Mutational analysis of a nanobody against a Rotaria PB1 domain-containing protein

The site on this PB1 domain-containing protein from Rotaria posed a problem of mixed chemistry. Its strands and loops placed leucine and phenylalanine side chains among acidic and basic ones, so a binder had to cover nonpolar surface without leaving nearby charges buried and unpaired. All structures and outcomes below were computed, and none was confirmed by experiment.

Target sequence: MVLFDLMMLSLLEVKSKFGAEFRRFELDRKNPIKFDDFHKLIEDLHGLQNIAFHITYLDKDGELLSINNDTIIEHMLRVYSGLLRIFVQRKGKEIVCQLDRETD

Starting nanobody (VHH): QVKLQQSGGGLVQPGGSLRLSCAASESISGINLMGWYRQAPGNQRELVATITNGGSTNYADSVKGRFTISRDNAKNTVYLQMNNLEPGDTAVYYCNLDLISSSDDDNEYWGQGTQVTVSS

Co-folded model of the target and the binder:
Amino acid sequence: MVLFDLMMLSLLEVKSKFGAEFRRFELDRKNPIKFDDFHKLIEDLHGLQNIAFHITYLDKDGELLSINNDTIIEHMLRVYSGLLRIFVQRKGKEIVCQLDRETD
Amino acid sequence: QVKLQQSGGGLVQPGGSLRLSCAASESISGINLMGWYRQAPGNQRELVATITNGGSTNYADSVKGRFTISRDNAKNTVYLQMNNLEPGDTAVYYCNLDLISSSDDDNEYWGQGTQVTVSS
Repeated sequence: MVLFDLMMLSLLEVKSKFGAEFRRFELDRKNPIKFDDFHKLIEDLHGLQNIAFHITYLDKDGELLSINNDTIIEHMLRVYSGLLRIFVQRKGKEIVCQLDRETD
Repeated sequence: QVKLQQSGGGLVQPGGSLRLSCAASESISGINLMGWYRQAPGNQRELVATITNGGSTNYADSVKGRFTISRDNAKNTVYLQMNNLEPGDTAVYYCNLDLISSSDDDNEYWGQGTQVTVSS
């Protein structure tokens, strides 16, 4: 019982929204994912290959903030205790040359 | 169970304006996100604009400077003012509500859709 409860505390549940599409997954608080890997995860999850997109979340004060670097990911893994909701938004229909430099 | 009732829309000439409204059936409290999405035939539903309960806004690049999202919390209503409309804005527009504080309950709601057609 105690080990199960501790394992659940080590995971952050995430619900990702792209348009009307939702996906759920978990992130390991103990081994923080790097932003490049996180971006690739979201890309694969929503089938966004060759599509420019950015990722936001709603913080505890109700502000919509960008997830665009390792520091933000480490912060959100540290401070969220419940379901994290992220929002994925297409930047445009043009090719990868308009992508955020952090992800390509 | 929250219901979202949309109104507005219709046929307008290029360069024209329309205002969409979306009223929630009950008061919306706590951290939430309301917004507008649109879907043209053969495309996925895409974000147009969102607004937090505190008034912070976010827009798709394609509508920045032309569209304005606002909300009236006393009326539980979100609005989309669409100016300088282009044929590419033709779509069904959907109102959306996301409740953030719920962990496992159904916390996403959609309106019924409103057709906007920009045509000469």

Residues were numbered sequentially along each chain, not by an antibody convention. Each variant was built from and compared with the reference, the best design up to that point, which was initially the starting nanobody.

1. N107->K in CDR3 ranked worse. The asparagine had only grazed target R85, and the lysine variant could not be placed with confidence. A positive charge near target R85 and K15 may have been unfavorable.

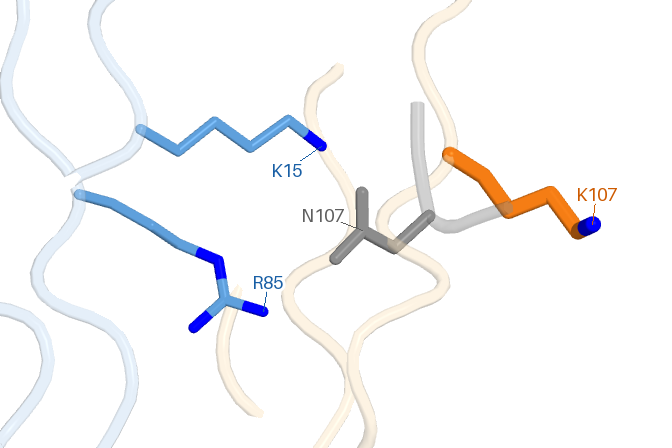
Binder mutation N107->K near target K15 and R85, with the old side chain in gray, the new one in orange and target residues in blue. Throughout, dashed lines are the polar contacts of just the one model drawn; the text goes by what most predictions agree on, which may be fewer bonds.

2. T57->I in CDR2 also ranked worse. The threonine had made no persistent contact with the target, and the variant's pose was uncertain, so the contacts offered no explanation.

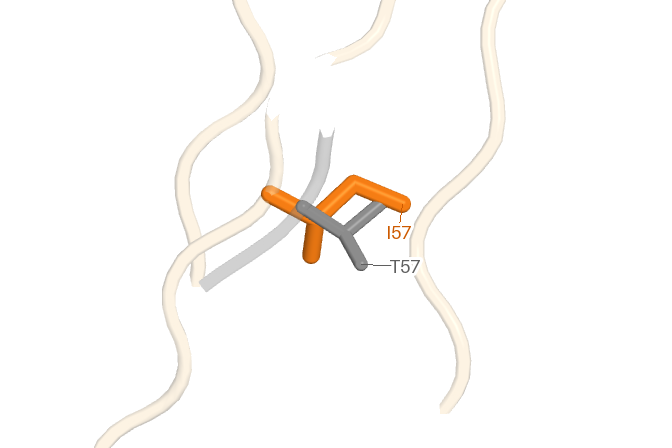
Binder mutation T57->I, with no target residue close enough to be drawn.

3. Combining N58->T in CDR2 with S103->K in CDR3 gave a worse-ranked design. Binder N58 had hydrogen-bonded to target Q89, whereas S103 had no stable partner. Removing the amide could have mattered, but no reliable pose emerged and the two effects were inseparable.

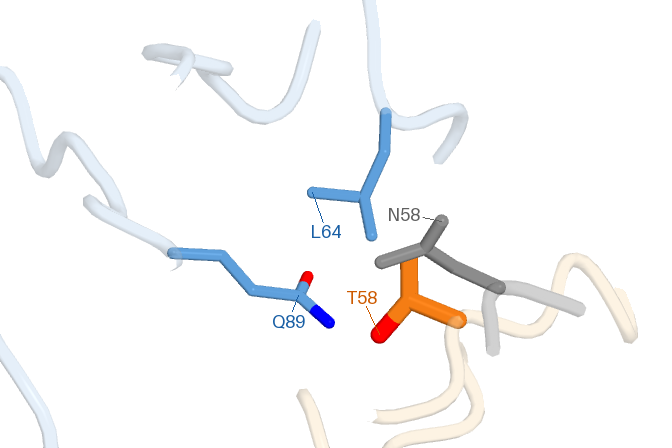
Binder mutation N58->T with target L64 and Q89.

4. With T52->L in CDR2, the design ranked worse. The threonine had lightly touched target L58 and G62. The variant's pose was unreliable, although a larger side chain without a hydroxyl may have fitted poorly so near the target backbone.

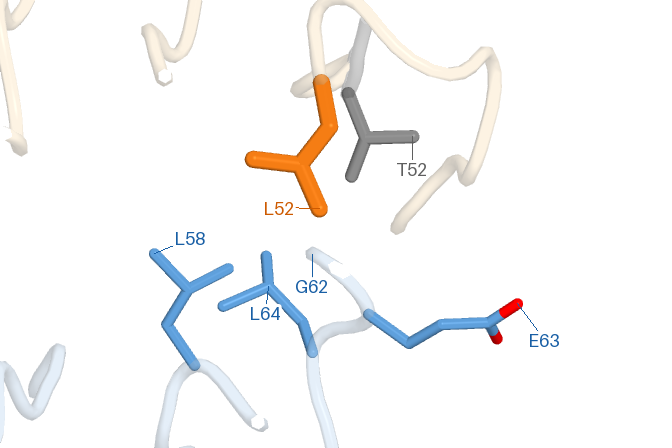
Binder mutation T52->L with target L58, G62, E63 and L64.

5. The CDR2 pair G54->V and T57->I ranked better and became the reference. Neither original residue had made a lasting contact, but V54 now packed against target G62 and I57 brushed target L64. Binder T52 gained a hydrogen bond to the backbone of G62, binder S56 packed against target E63, and binder I31 against target D61. Glycine leaves its backbone exposed, plausibly giving the valine a surface to rest on. Because T57->I alone had ranked worse, the gain probably involved V54, but G54->V was never tested alone.

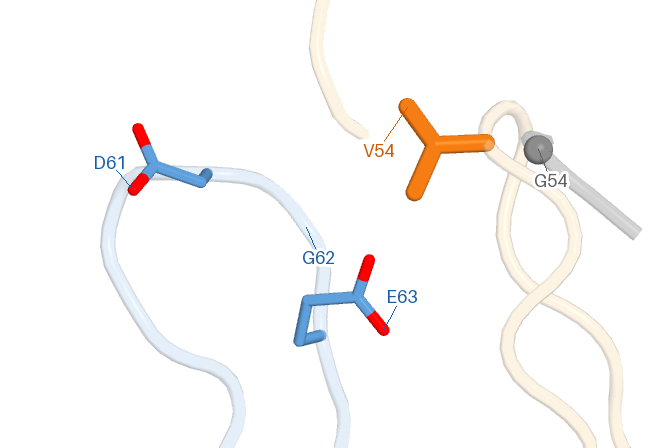
Binder mutation G54->V with target D61, G62 and E63.

6. Introducing two tyrosines, N58->Y and S103->Y, made the design rank far worse. Binder N58 had hydrogen-bonded to target Q89, and S103 had skimmed target R85. Either ring might have been too bulky, but the model was too uncertain to show this.

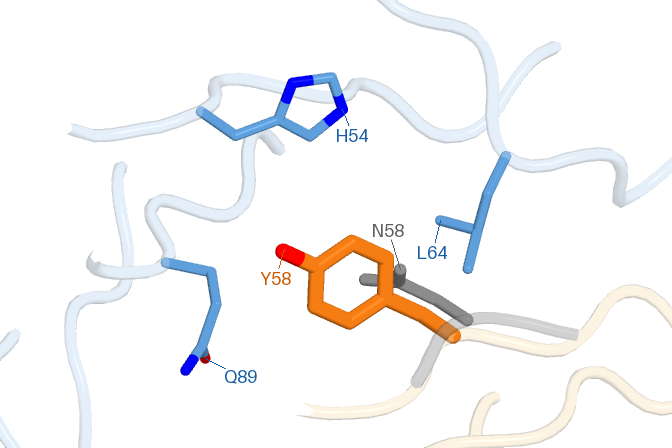
Binder mutation N58->Y with target H54, L64 and Q89.

7. S56->K in CDR2 ranked far worse. The serine had packed against target E63 and hydrogen-bonded to both E63 and the backbone of target L64. No dependable pose was found with lysine. Although its charge complemented the glutamate, the long side chain probably could not reproduce the serine's close-range bonds.

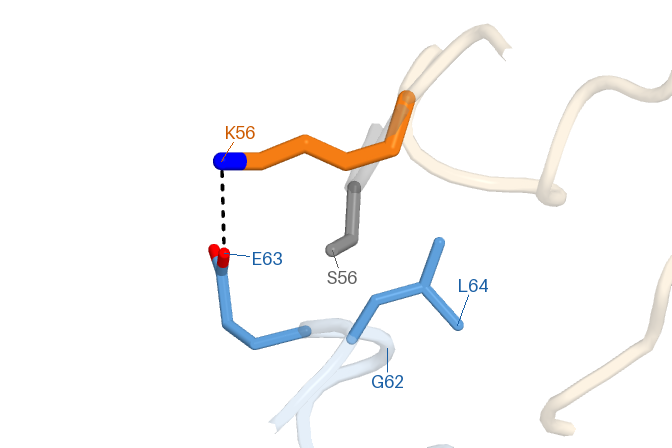
Binder mutation S56->K with target G62, E63 and L64.

8. The variant carrying L33->T in CDR1 and V54->S in CDR2 ranked far worse. Binder L33 had rested against target F87, and V54 against target G62. Both replacements were smaller and more polar, so reduced nonpolar packing was a plausible cause, though the pose was uncertain and neither mutation was isolated.

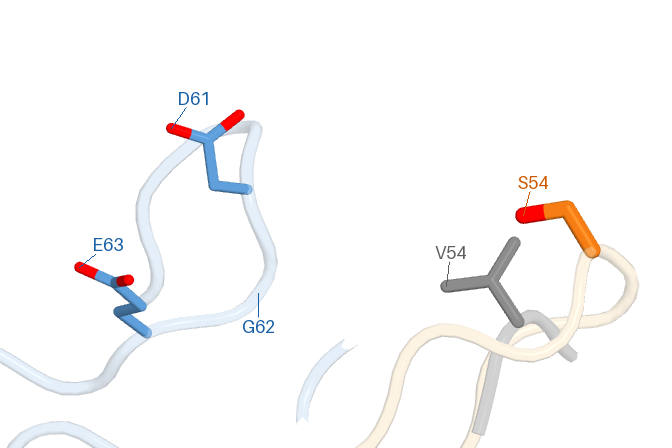
Binder mutation V54->S with target D61, G62 and E63.

9. T50->A and S56->L, both in CDR2, together ranked far worse. Binder T50 had made only marginal contact with target L64, while S56 had supplied the hydrogen bonds to target E63 and L64. The variant lacked a trustworthy pose. As with lysine, loss of the small hydroxyl side chain at position 56 was a likely cause, but T50->A may have contributed.

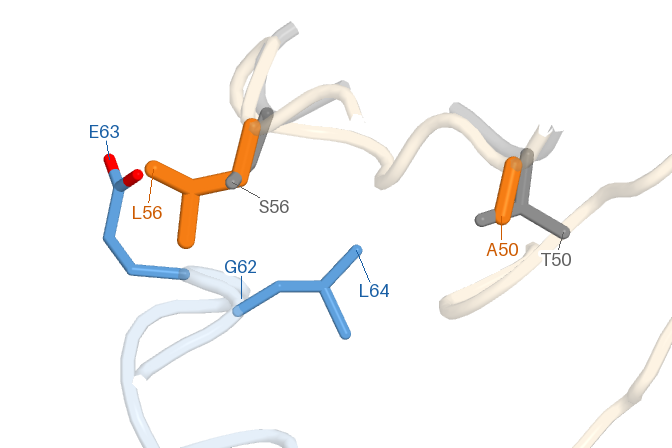
Binder mutations S56->L and T50->A, laid onto the reference pose, with target G62, E63 and L64.

10. D98->L in CDR3 ranked far better and was carried forward. The aspartate had formed a salt bridge with target K17, whereas the leucine packed against target F87. Binder L33 gained packing on target L64, and binder framework residue D61 hydrogen-bonded to target H54 and packed against target K91. The hydrogen bond from binder N96 to K17 was lost, as was the packing of binder I31 on target D61. Covering the aromatic ring apparently outweighed these losses, perhaps because a carboxylate was costly to shield from water beside it.

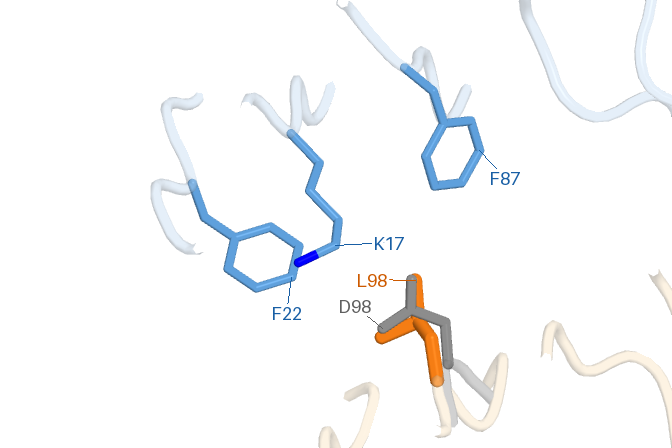
Binder mutation D98->L with target K17, F22 and F87.

11. N58->L ranked better, giving a new reference. The asparagine's hydrogen bond to target Q89 was replaced by leucine packing against target T56 and Q89, while binder L47 lost its packing on Q89. The side-chain hydrogen bond was therefore dispensable, and the nonpolar portions of these two polar target residues seemed to accommodate a leucine well.

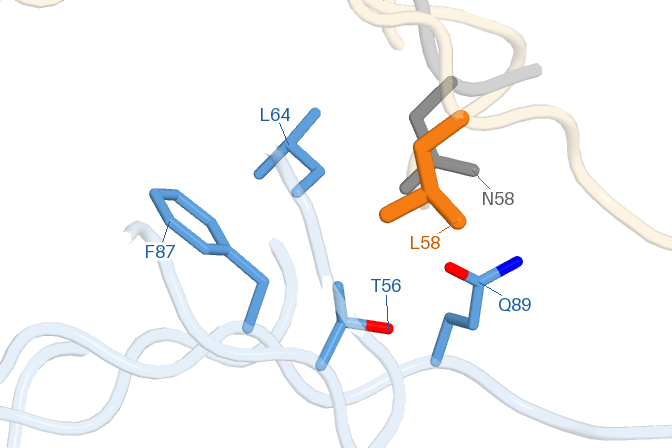
Binder mutation N58->L with target T56, L64, F87 and Q89.

12. I31->L in CDR1 with S103->G left the ranking essentially unchanged, and the reference was kept. Binder I31 had loosely touched target L58, K60, D61 and G62, whereas L31 packed against target L58. Position 103 kept its backbone hydrogen bond to target R85, and binder D61 lost its packing on target H54.

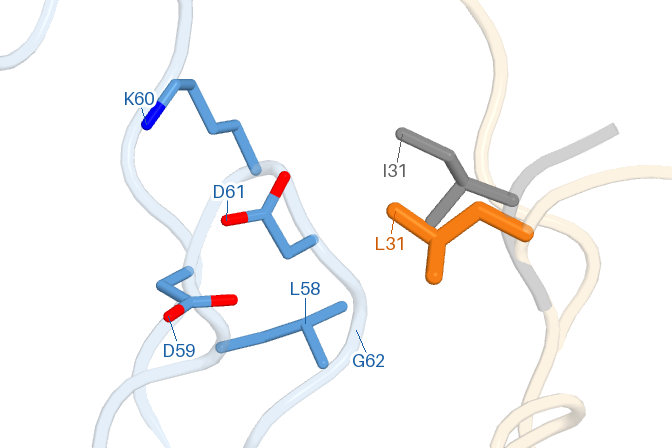
Binder mutation I31->L with target L58, D59, K60, D61 and G62.

13. Binder mutation L58->Y ranked far worse. The tyrosine retained packing on target T56 and Q89 and also reached target H54. Elsewhere, binder L33 gained packing on target L58, binder L47 on Q89, and binder Y37 hydrogen-bonded to target K17. However, two backbone-mediated hydrogen bonds disappeared, from binder Y59 to Q89 and from binder D61 to target G92. The ring may have displaced this stretch of the binder at a cost that the new contacts did not repay.

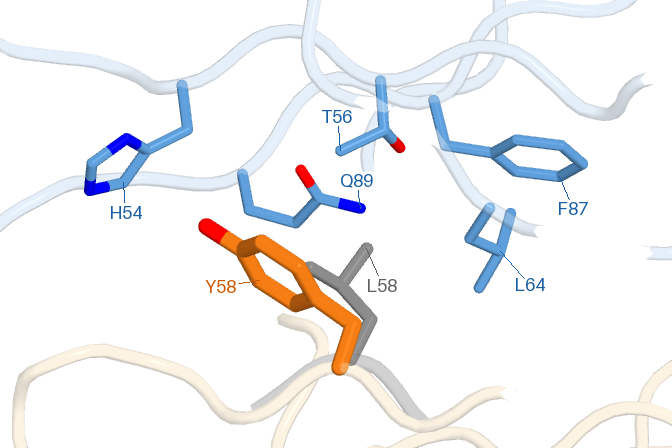
Binder mutation L58->Y with target H54, T56, L64, F87 and Q89.

14. Pairing binder L58->R with S103->G ranked worse. The arginine packed against target T56 and L64 instead of T56 and Q89, and binder L47 regained its packing on Q89. G103 preserved the backbone bond to target R85. Placing a charge beside nonpolar L64 may have been unfavorable, although this variant alone did not separate the two mutations.

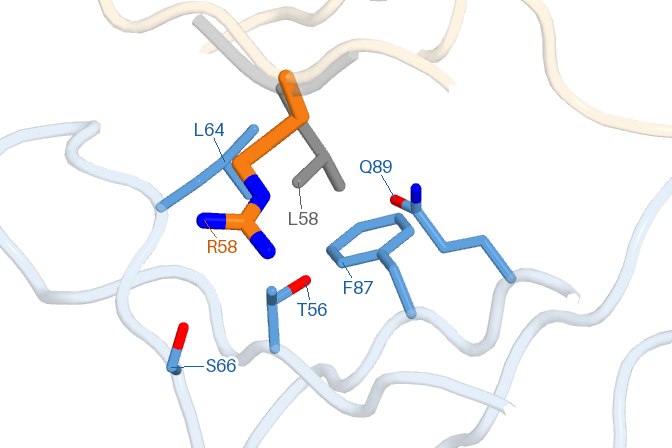
Binder mutation L58->R with target T56, L64, S66, F87 and Q89.

15. S103->G alone ranked level with the reference and was not retained. The hydrogen bond to target R85 persisted, as it required only the binder backbone. This result pointed to the arginine as the likely cause of the decline in variant 14.

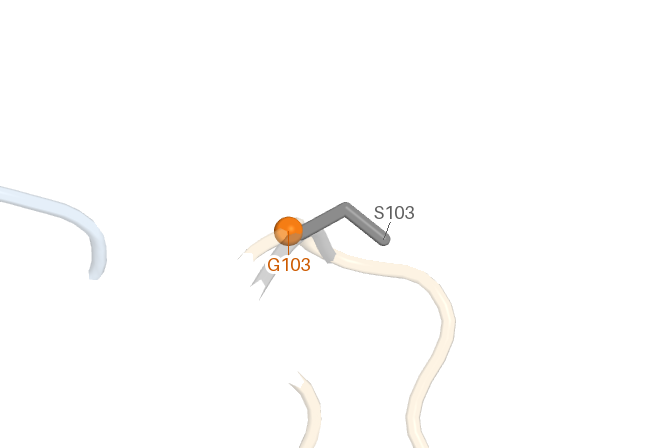
Binder mutation S103->G, with no target residue close enough to be drawn.

16. I31->L with N53->S in CDR2 made no appreciable difference to the ranking, and the reference stood. Binder L31 packed against target L58 and G62, replacing the isoleucine's light contacts, while neither residue at position 53 engaged the target consistently. As in variant 12, closer packing at position 31 came with no net benefit.

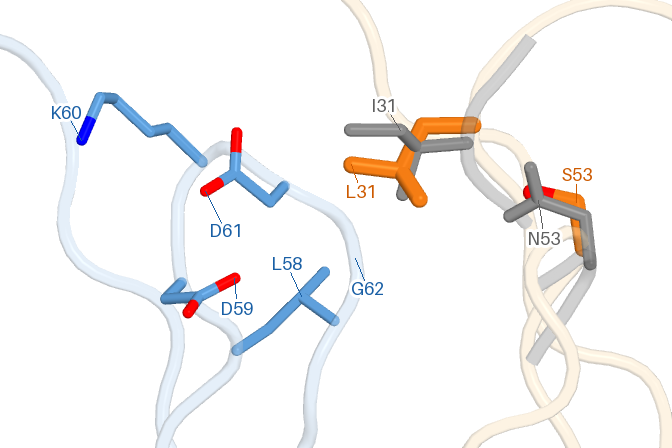
Binder mutations I31->L and N53->S with target L58, D59, K60, D61 and G62.

The best design overall was variant 11, which carried G54->V, T57->I, N58->L and D98->L. It ranked far better than the starting nanobody, and its interface was predicted with confidence.

Final sequence: QVKLQQSGGGLVQPGGSLRLSCAASESISGINLMGWYRQAPGNQRELVATITNVGSILYADSVKGRFTISRDNAKNTVYLQMNNLEPGDTAVYYCNLLLISSSDDDNEYWGQGTQVTVSS

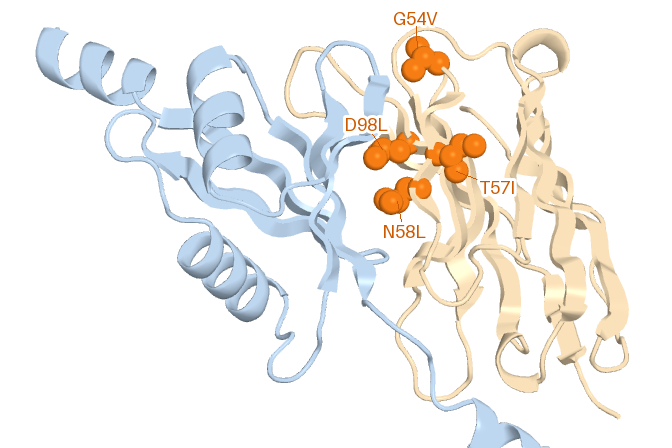
The whole final complex, with the target in pale blue, the binder in pale orange and side chains that differ from the start as orange spheres.

Overall, the predictions favored a nonpolar center of moderately sized aliphatic side chains. Binder L98 and L33 covered target F87, with L33 also reaching target L64. Binder L58 lay against target T56 and Q89, and binder I100 against target L58 and R85. In CDR2, the favored arrangement had V54 on target G62 and small hydroxyl residues at positions 52 and 56, hydrogen-bonded to the target segment from G62 to L64.

Polar contacts surrounded this center. Binder Y59 bonded through its backbone to target Q89, binder D61 bonded to target H54 and G92, and the backbones of binder S101 and S103 engaged target R85. Acidic CDR3 residues formed salt bridges with the target's basic side chains: D104 with R24, D106 with K15 and R85, and E108 with K17. These acidic positions were not varied, and binder D104 remained near the like charge of target E13. Binder positions 31, 53 and 103 tolerated the conservative mutations tried.

The predictions disfavored aspartate at binder position 98 relative to leucine, tyrosine and probably arginine at 58, larger side chains in place of the hydroxyl residues at 52 and 56, and lysine at 107. Making positions 33 and 54 smaller and more polar together was also unfavorable. What they favored was compact nonpolar packing around target F87 and T56, with the neighboring backbone hydrogen bonds left intact.